The starting design is an antibody Fv that sits across helices, strands and loops of its target, an OmpR/PhoB-type domain-containing protein from Enterobacterales. All structures and binding outcomes here are computational estimates, and none has been measured.

Target sequence: MMERNLFGFIIDNDIQLDIANKRLVRINSLSPDKLVLFSAVTLNDAMMRLLVFLLLQHGNGEELSKNEILKKVWDDNHYSSSSQKLWQTVKELRLRLSAIGLPHDFIVNVRGSGYTLNNPVVTPLFYE

Starting design: VH: QVQLVQSGAEVKKPGASVKVSCKASGYTFTMFIIEWVRQAPRQGLEWMGEIAPANGKTRLNQKFKDRVTMTRDTSTSTVYMELSSLRSEDTAVYYCAREGEGSDGIYWGQGTLVTVSS VL: DIVMTQTPLSLSVTPGQPASISCRSSQSFKDSDGVIRLYWYLHKPGQPPQLLIYEASNRVSGVPDRFSGSGSGTDFTLKISRVEAEDVGVYYCMQDKQRPFTFGGGTKVEIK

Structure prediction before any mutation:
């Protein structure tokens, strides 16, 4: 069985997420139909953990509940969690995603204050 | 400001179908699930199901799954709930709803009375 | 399905007196699993339902502080410290811990 080390993602064949550097980078030149303010944006630790968790669970076809997100992003990393911290982190993450040219509805709210992704093409990146 | 506006009251006979609309405004329509809840005089509140406007995916209460259909039209920011094979027990006020964020509560449609009478 | 059982079915309360409504779930809500997926609604005829309390004990913005929620595990309580005429209606507990989401049977509150 092959062990895999995740280092990033390609999103919609357009944007690379670099986990180690907490950075989204546009890998194609300008999209002709998009206003894009930045070719790269930086994420803080909570935003990075949230985005990685959403991208991984998208590959597994699952929606995430608020409690699962709070556990994975904060509690399992020894931080206190709250519904307000999650809401604020999603708000900030949405700003970064919009700035690099992803749509406003890239992250969708689901019942129970959970979140899922709106059908992106997601390619995980591994190294040996 | 978030608004959900529903279609008007309907009177139906047993065995017919009803389609209730819910038009959303004041936010990005595809960012939030829309839910349907009904209130019947003898049964109180019941969750009927939900629809994700982004992709049209539904999750329905199994009590209704063979009789209820939920659809959406992203060009008009409208969701629809259709209930078929109506019975007198289906007489109720039907509500669409969207979850709020933080401490904002719930945004409700005004309700649609559906009356099923012989 | 999670069954939510409310008691009492109805209350008649003298204005200014307290009221207490109980909700019991058929499945336990564990504090260790994060926030408690338990809610309290007020439904007045001719109006949509109104969310009062979310996550067992948090008041929605604009809800008066005479409303308070408490409980854990399977047993939850909504208290109104001083019932006012505007508090008349049917109160429901509700869970969104698992689908289908379910409401309690309701508690009608009336002024005596």
């Amino acid at each position: 069985m092959m062990e895999r080390n995740l280092f990033g993602f390609i999103i919609d064949n357009d944007i690379q997420l670099d986990i180690a550097n907490k950075r989204l980078v546009r890998i194609n030149s300008l999209s002709p139909d998009k206003l894009v303010l930045f070719s790269a944006v930086t994420l803080n630790d909570a935003m990075m953990r949230l985005l990685v968790f959403l991208l991984l669970q998208h590959g597994n076809g699952e929606e995430l509940s608020k409690n699962e997100i709070l556990k994975k992003v904060w509690d399992d990393n020894h931080y206190s969690s709250s519904s307000q911290k999650l809401w604020q982190t999603v708000k900030e993450l949405r700003l970064r995603l919009s700035a690099i040219g992803l749509p406003h509805d890239f992250i969708v709210n689901v019942r129970g204050s959970g979140y899922t992704l709106n059908n992106p093409v997601v390619t995980p990146l591994f190294y040996e | 400001q978030v608004q959900l506006v529903q279609s008007g009251a309907e009177v139906k006979k047993p065995g017919a179908s009803v389609k209730v609309s819910c038009k959303a405004s004041g936010y990005t329509f595809t960012m939030f699930i829309i839910e349907w809840v009904r209130q019947a005089p003898r049964q109180g509140l019941e969750w009927m199901g939900e629809i994700a406007p982004a992709n049209g995916k539904t999750r329905l209460n199994q009590k209704f799954k063979d009789r209820v259909t939920m659809t959406r039209d992203t060009s008009t920011s409208t969701v629809y709930m259709e209930l078929s094979s109506l019975r007198s027990e289906d007489t109720a006020v039907y509500y669409c709803a969207r979850e709020g964020e933080g401490s904002d509560g719930i945004y409700w449609g005004q309700g649609t009375l559906v009356t099923v009478s012989s | 399905d999670i069954v939510m059982t409310q008691t009492p079915l109805s209350l008649s309360v003298t204005p200014g007196q307290p009221a207490s409504i109980s909700c019991r779930s058929s499945q336990s809500f564990k504090d260790s699993d994060g926030v408690i997926r338990l809610y309290w609604y007020l439904h007045k005829p001719g109006q949509p339902p109104q969310l009062l309390i979310y996550e067992a004990s948090n008041r929605v913005s604009g809800v008066p502080d005479r409303f308070s929620g408490s409980g854990s595990g399977t047993d939850f309580t909504l208290k109104i410290s001083r019932v006012e005429a505007e508090d008349v209606g049917v109160y429901y507990c509700m869970q969104d811990k698992q689908r289908p989401f379910t409401f309690g049977g309701g508690t009608k509150v009336e002024i005596k």

Binder residues carry H: or L: for the heavy or light chain, and target residues have no prefix. Numbering runs sequentially along each chain.

The first heavy-chain loop lies along a target strand, where H:Met31 and H:Ile33 form backbone hydrogen bonds with Asn109. In the adjoining target loop, Arg111 makes salt bridges with H:Glu35 and L:Asp96 and rests against H:Glu99. On the helices, H:Glu101 meets Trp87, L:Glu55 pairs with Lys66, and the first light-chain loop reaches Asn67. This Fv is the initial working design, and each new design is made from and compared with the working design of the moment.

## Design 1: H:Glu99

Arginine in place of H:Glu99 is predicted to impair binding severely. The glutamate lies against Arg111 and Gly112 and hydrogen-bonds to the backbone of Gly112 and Ser113 and to the serine hydroxyl. The variant cannot be placed reliably, but arginine is a poor substitute for a hydrogen-bond acceptor and would bring positive charge beside Arg111.

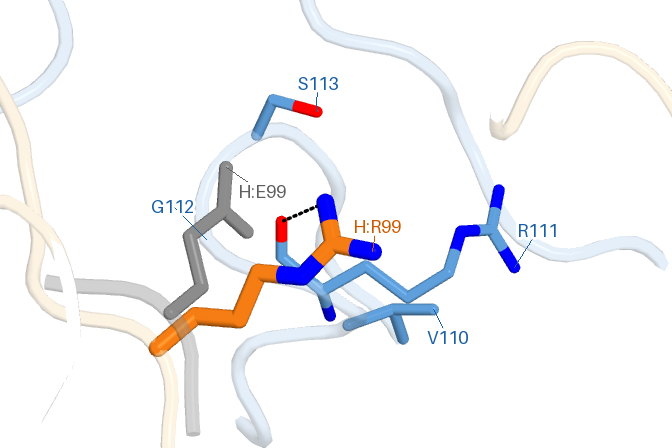
Arginine (orange) in place of H:Glu99 (gray), with target residues Val110, Arg111, Gly112 and Ser113 in blue. In every panel, a dashed line is a polar contact in that particular model; some don't hold up in repeat predictions, and the text doesn't count them.

## Design 2: L:Asp33

With arginine in place of L:Asp33, predicted affinity is lower. The aspartate bonds to Asn67 through its backbone. Arginine reaches further, hydrogen-bonding to Asn67 and Ser81, touching Leu70 and Lys71 and pairing with Asp75, while L:Val35 loses its backbone bond to Asn67. The added contacts may come at the expense of the loop's fit.

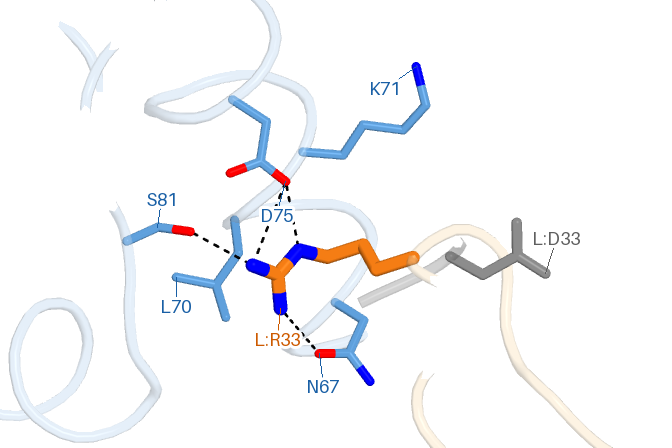
Arginine in place of L:Asp33, with Asn67, Leu70, Lys71, Asp75 and Ser81.

## Design 3: H:Glu35

Glycine in place of H:Glu35 lowers predicted affinity. No dependable binding arrangement emerges, but glycine has no side chain to reproduce the glutamate's salt bridge and packing with Arg111, which is the likely cost.

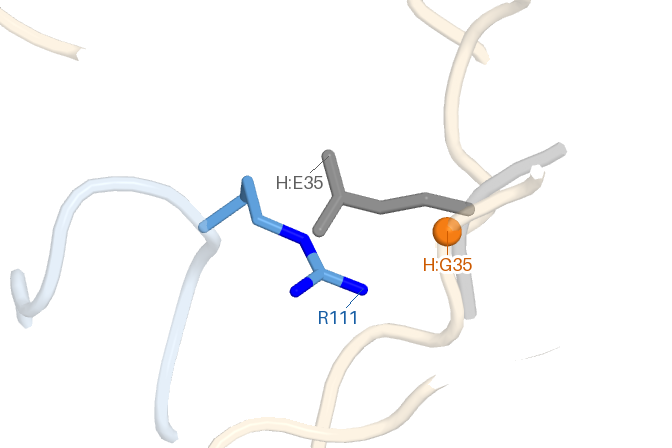
Glycine in place of H:Glu35, with Arg111.

## Design 4: H:Glu101

Valine in place of H:Glu101, in the third heavy-chain loop, gives much lower predicted affinity. The glutamate rests against Trp87 and hydrogen-bonds to it. Where valine sits is uncertain, though its short, nonpolar side chain could not supply that bond.

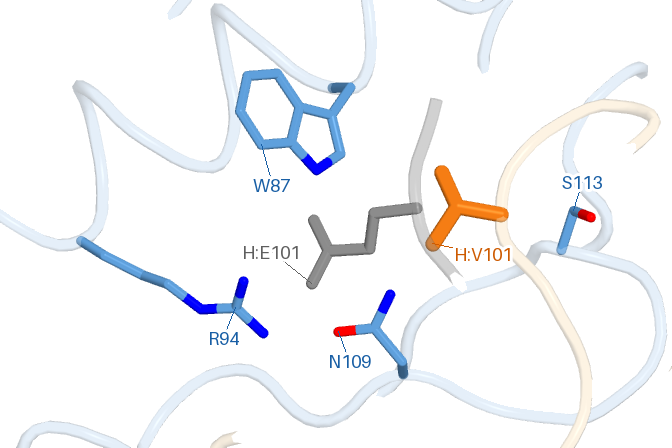
Valine in place of H:Glu101, with Trp87, Arg94, Asn109 and Ser113.

## Design 5: H:Glu99

With asparagine in place of H:Glu99, predicted affinity falls steeply. Asparagine can hydrogen-bond, but it is shorter than glutamate and neutral. Although the variant's placement is unresolved, this result and the one for arginine suggest that the loop from Arg111 to Ser113 favors glutamate's reach, its charge or both.

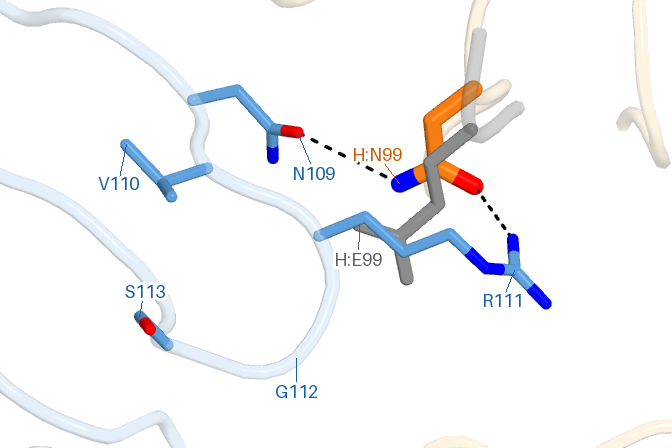
Asparagine in place of H:Glu99, with the target segment from Asn109 to Ser113.

## Design 6: H:Glu101

Phenylalanine in place of H:Glu101 is predicted to impair binding greatly. An aromatic ring could in principle stack on Trp87, but no trustworthy model of the complex results. Since small and large hydrophobic residues both fare poorly, the glutamate's polar, charged tip seems to matter.

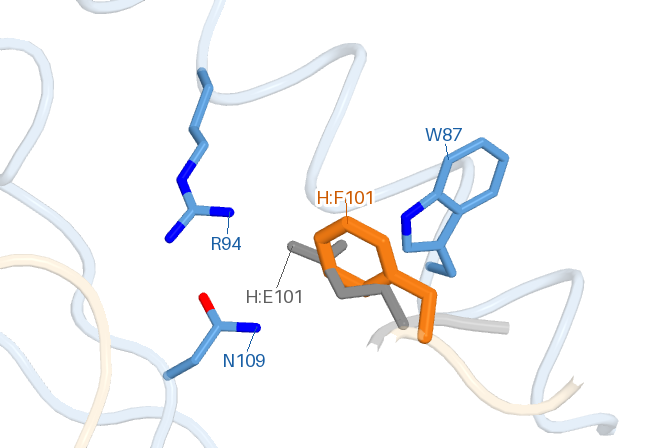
Phenylalanine in place of H:Glu101, overlaid on the working design's pose, with Trp87, Arg94 and Asn109.

## Design 7: L:Glu55

Tyrosine in place of L:Glu55, in the second light-chain loop, leaves predicted affinity far lower. The glutamate forms a salt bridge with Lys66 and a hydrogen bond with Ser83. Tyrosine's contacts cannot be assigned, but it lacks the charge to pair with lysine and may be too bulky.

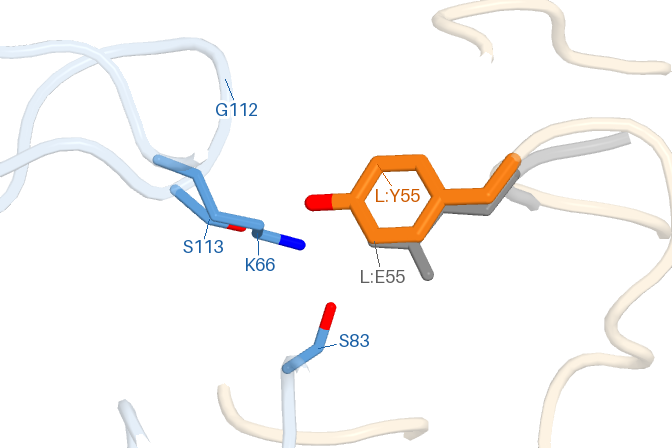
Tyrosine in place of L:Glu55, overlaid on the working design's pose, with Lys66, Ser83, Gly112 and Ser113.

## Design 8: H:Ala54

Proline in place of H:Ala54, in the second heavy-chain loop, is predicted to improve binding. Alanine only grazes Val108 and Asn118, whereas the proline ring settles against Asn118 and may also stiffen the loop. Elsewhere, L:Arg99 gains a hydrogen bond to the Arg111 backbone, while H:Glu99 gives up its packing against Gly112 and its bonds to the backbone of Gly112 and Ser113. This becomes the working design.

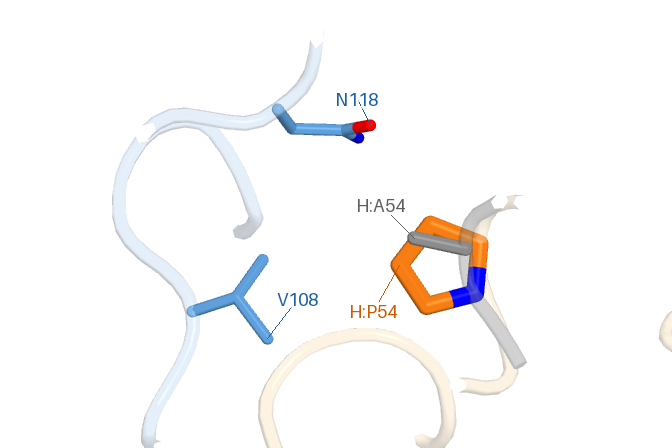
Proline in place of H:Ala54, with Val108 and Asn118.

## Design 9: H:Ile33

With alanine in place of H:Ile33, predicted affinity is higher, and the substitution is carried forward. Both residues pair with the Asn109 backbone and touch Val110. The smaller side chain may let the Fv seat more closely: H:Pro54 now meets Val108, L:Val35 meets Leu70 and L:Phe101 meets Gly112, although H:Glu35 loses its packing against Arg111.

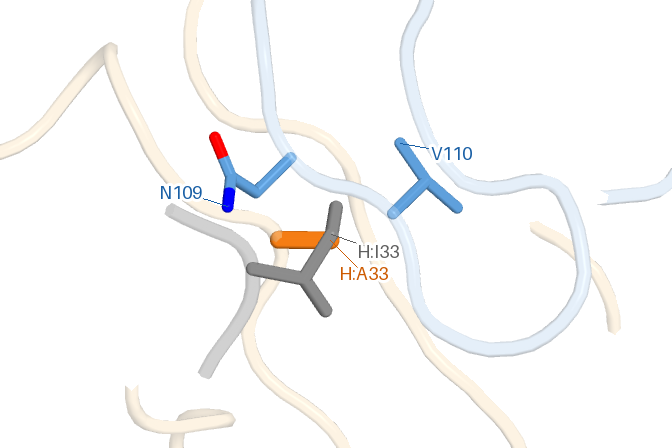
Alanine in place of H:Ile33, with Asn109 and Val110.

## Design 10: L:Tyr39

Tryptophan in place of L:Tyr39 is predicted to impair binding. Either ring makes only glancing contact with Arg111, and H:Glu101 even gains a salt bridge to Arg94. The contacts do not explain the decline.

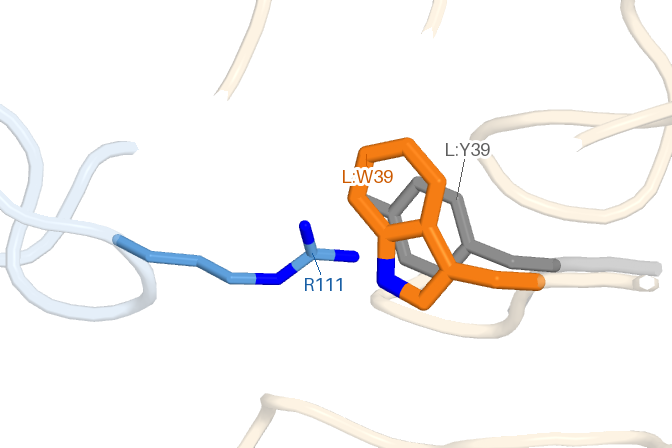
Tryptophan in place of L:Tyr39, with Arg111.

## Design 11: L:Arg37

Glutamate in place of L:Arg37 leaves predicted affinity essentially unchanged. In the working design, the arginine lies against the similarly charged Lys66. Glutamate hydrogen-bonds to Asn67 instead, and H:Glu35 regains its packing against Arg111. Relief of repulsion may be offset by lost contact with Lys66, and the arginine stays.

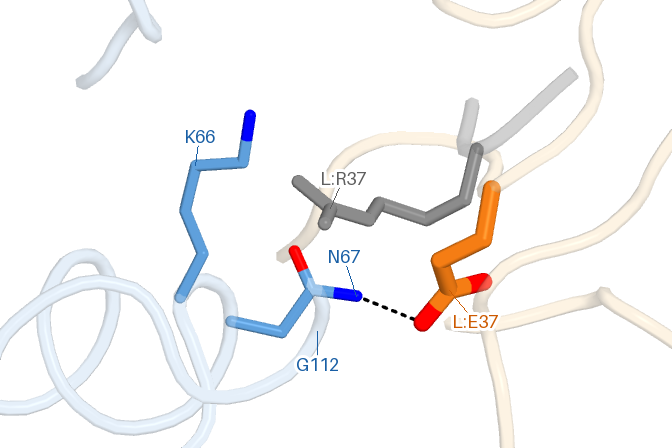
Glutamate in place of L:Arg37, with Lys66, Asn67 and Gly112.

## Design 12: L:Tyr39

Glutamine in place of L:Tyr39 gives lower predicted affinity. The faint contact with Arg111 disappears and L:Arg37 no longer rests on Lys66, although H:Glu35 gains packing against Arg111. As tryptophan is also unfavorable, tyrosine's particular size and shape may support the neighboring binder residues.

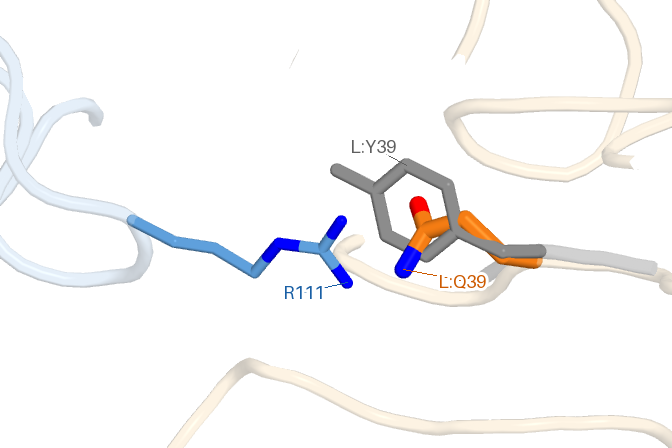
Glutamine in place of L:Tyr39, with Arg111.

## Design 13: H:Phe32

Tyrosine in place of H:Phe32 makes little difference to predicted binding and is not retained. Both rings lie against Asn109, and the added hydroxyl finds no evident partner on the target.

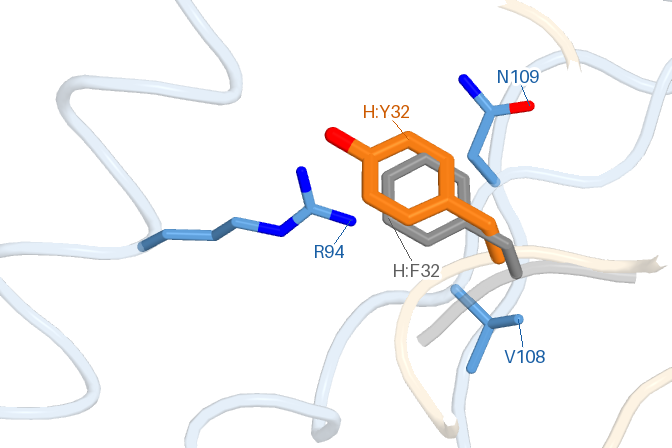
Tyrosine in place of H:Phe32, with Arg94, Val108 and Asn109.

## Design 14: L:Met94

With glycine in place of L:Met94, in the third light-chain loop, predicted affinity is about the same. Methionine touches Arg111, whereas glycine has no lasting contact with the target. This part of the packing around Arg111 thus appears dispensable, though the working design keeps its methionine.

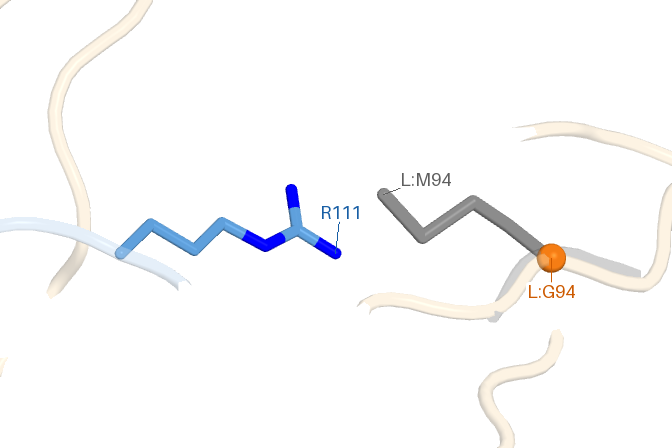
Glycine in place of L:Met94, with Arg111.

## Design 15: L:Gly34

Proline in place of L:Gly34 is predicted to improve binding and joins the working design. Glycine makes no consistent target contact, but proline fits against the helix bearing Asn67, Leu70 and Lys71, and neighboring L:Asp33 gains a salt bridge to Lys71. The ring probably helps by adding nonpolar surface while restraining a flexible loop.

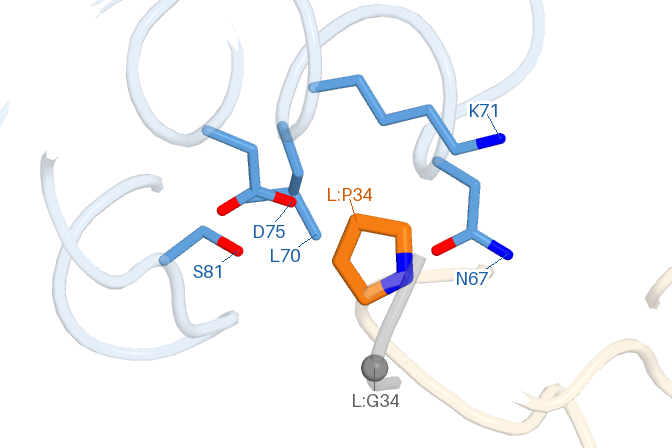
Proline in place of L:Gly34, with Asn67, Leu70, Lys71, Asp75 and Ser81.

## Design 16: H:Met31

Glutamine in place of H:Met31 has no appreciable effect on predicted affinity, so methionine remains. Glutamine preserves the backbone pairing with Asn109 and the packing against Arg94 and His104. New hydrogen bonds to Arg94 and the His104 backbone may simply balance the lost contact with Asp105.

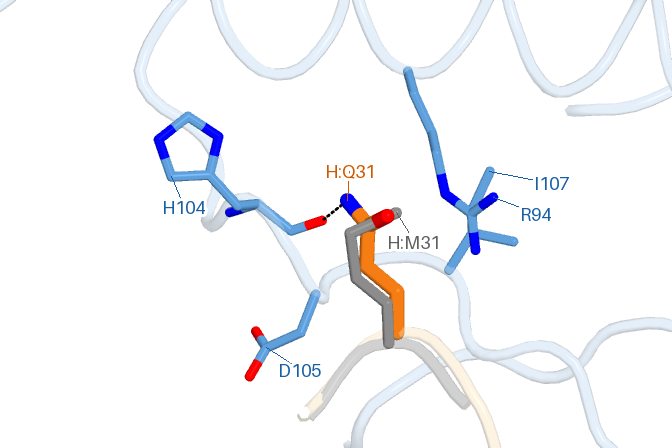
Glutamine in place of H:Met31, with Arg94, His104, Asp105 and Ile107.

## The final design

The best design overall is design 15, which combines proline in place of H:Ala54, alanine in place of H:Ile33 and proline in place of L:Gly34. Its predicted affinity is much higher than that of the starting design, and its interface is modelled with moderate confidence.

Final sequence: VH: QVQLVQSGAEVKKPGASVKVSCKASGYTFTMFAIEWVRQAPRQGLEWMGEIAPPNGKTRLNQKFKDRVTMTRDTSTSTVYMELSSLRSEDTAVYYCAREGEGSDGIYWGQGTLVTVSS VL: DIVMTQTPLSLSVTPGQPASISCRSSQSFKDSDPVIRLYWYLHKPGQPPQLLIYEASNRVSGVPDRFSGSGSGTDFTLKISRVEAEDVGVYYCMQDKQRPFTFGGGTKVEIK

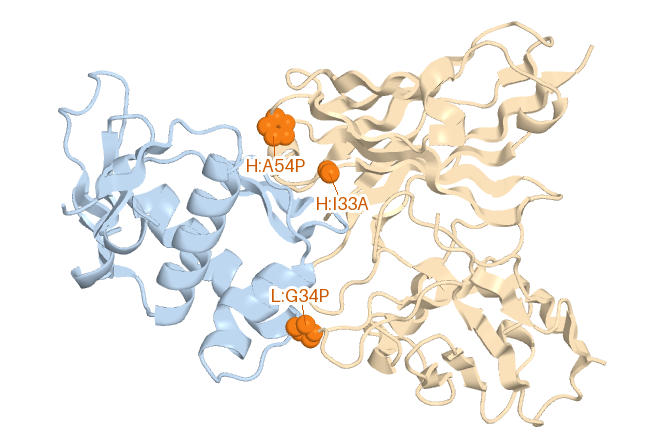
The final complex, with the target in pale blue, the binder in pale orange and the side chains that differ from the start as orange spheres.

## What the target favors

The predictions favor acidic side chains at the heart of the interface. Arg111 is held by salt bridges from H:Glu35 and L:Asp96, with H:Glu99 and L:Phe101 alongside. H:Glu101 engages Trp87 and, in the final design, Arg94, while L:Glu55 engages Lys66 and Ser83. Every tested replacement of these glutamates, whether basic, polar, hydrophobic or glycine, lowers predicted affinity, most of them sharply.

Around this center, the models favor compact side chains: alanine at H:33, where the backbone pairs with Asn109, proline at H:54 against Val108 and Asn118, and proline at L:34 against the Asn67 helix. The substitutions tested at H:31, H:32, L:37 and L:94 are tolerated without predicted gain. Besides loss of the glutamates, the predictions argue against tryptophan or glutamine at L:39, where tyrosine is preferred despite scant target contact, and against arginine at L:33, where aspartate is preferred despite touching less of the target.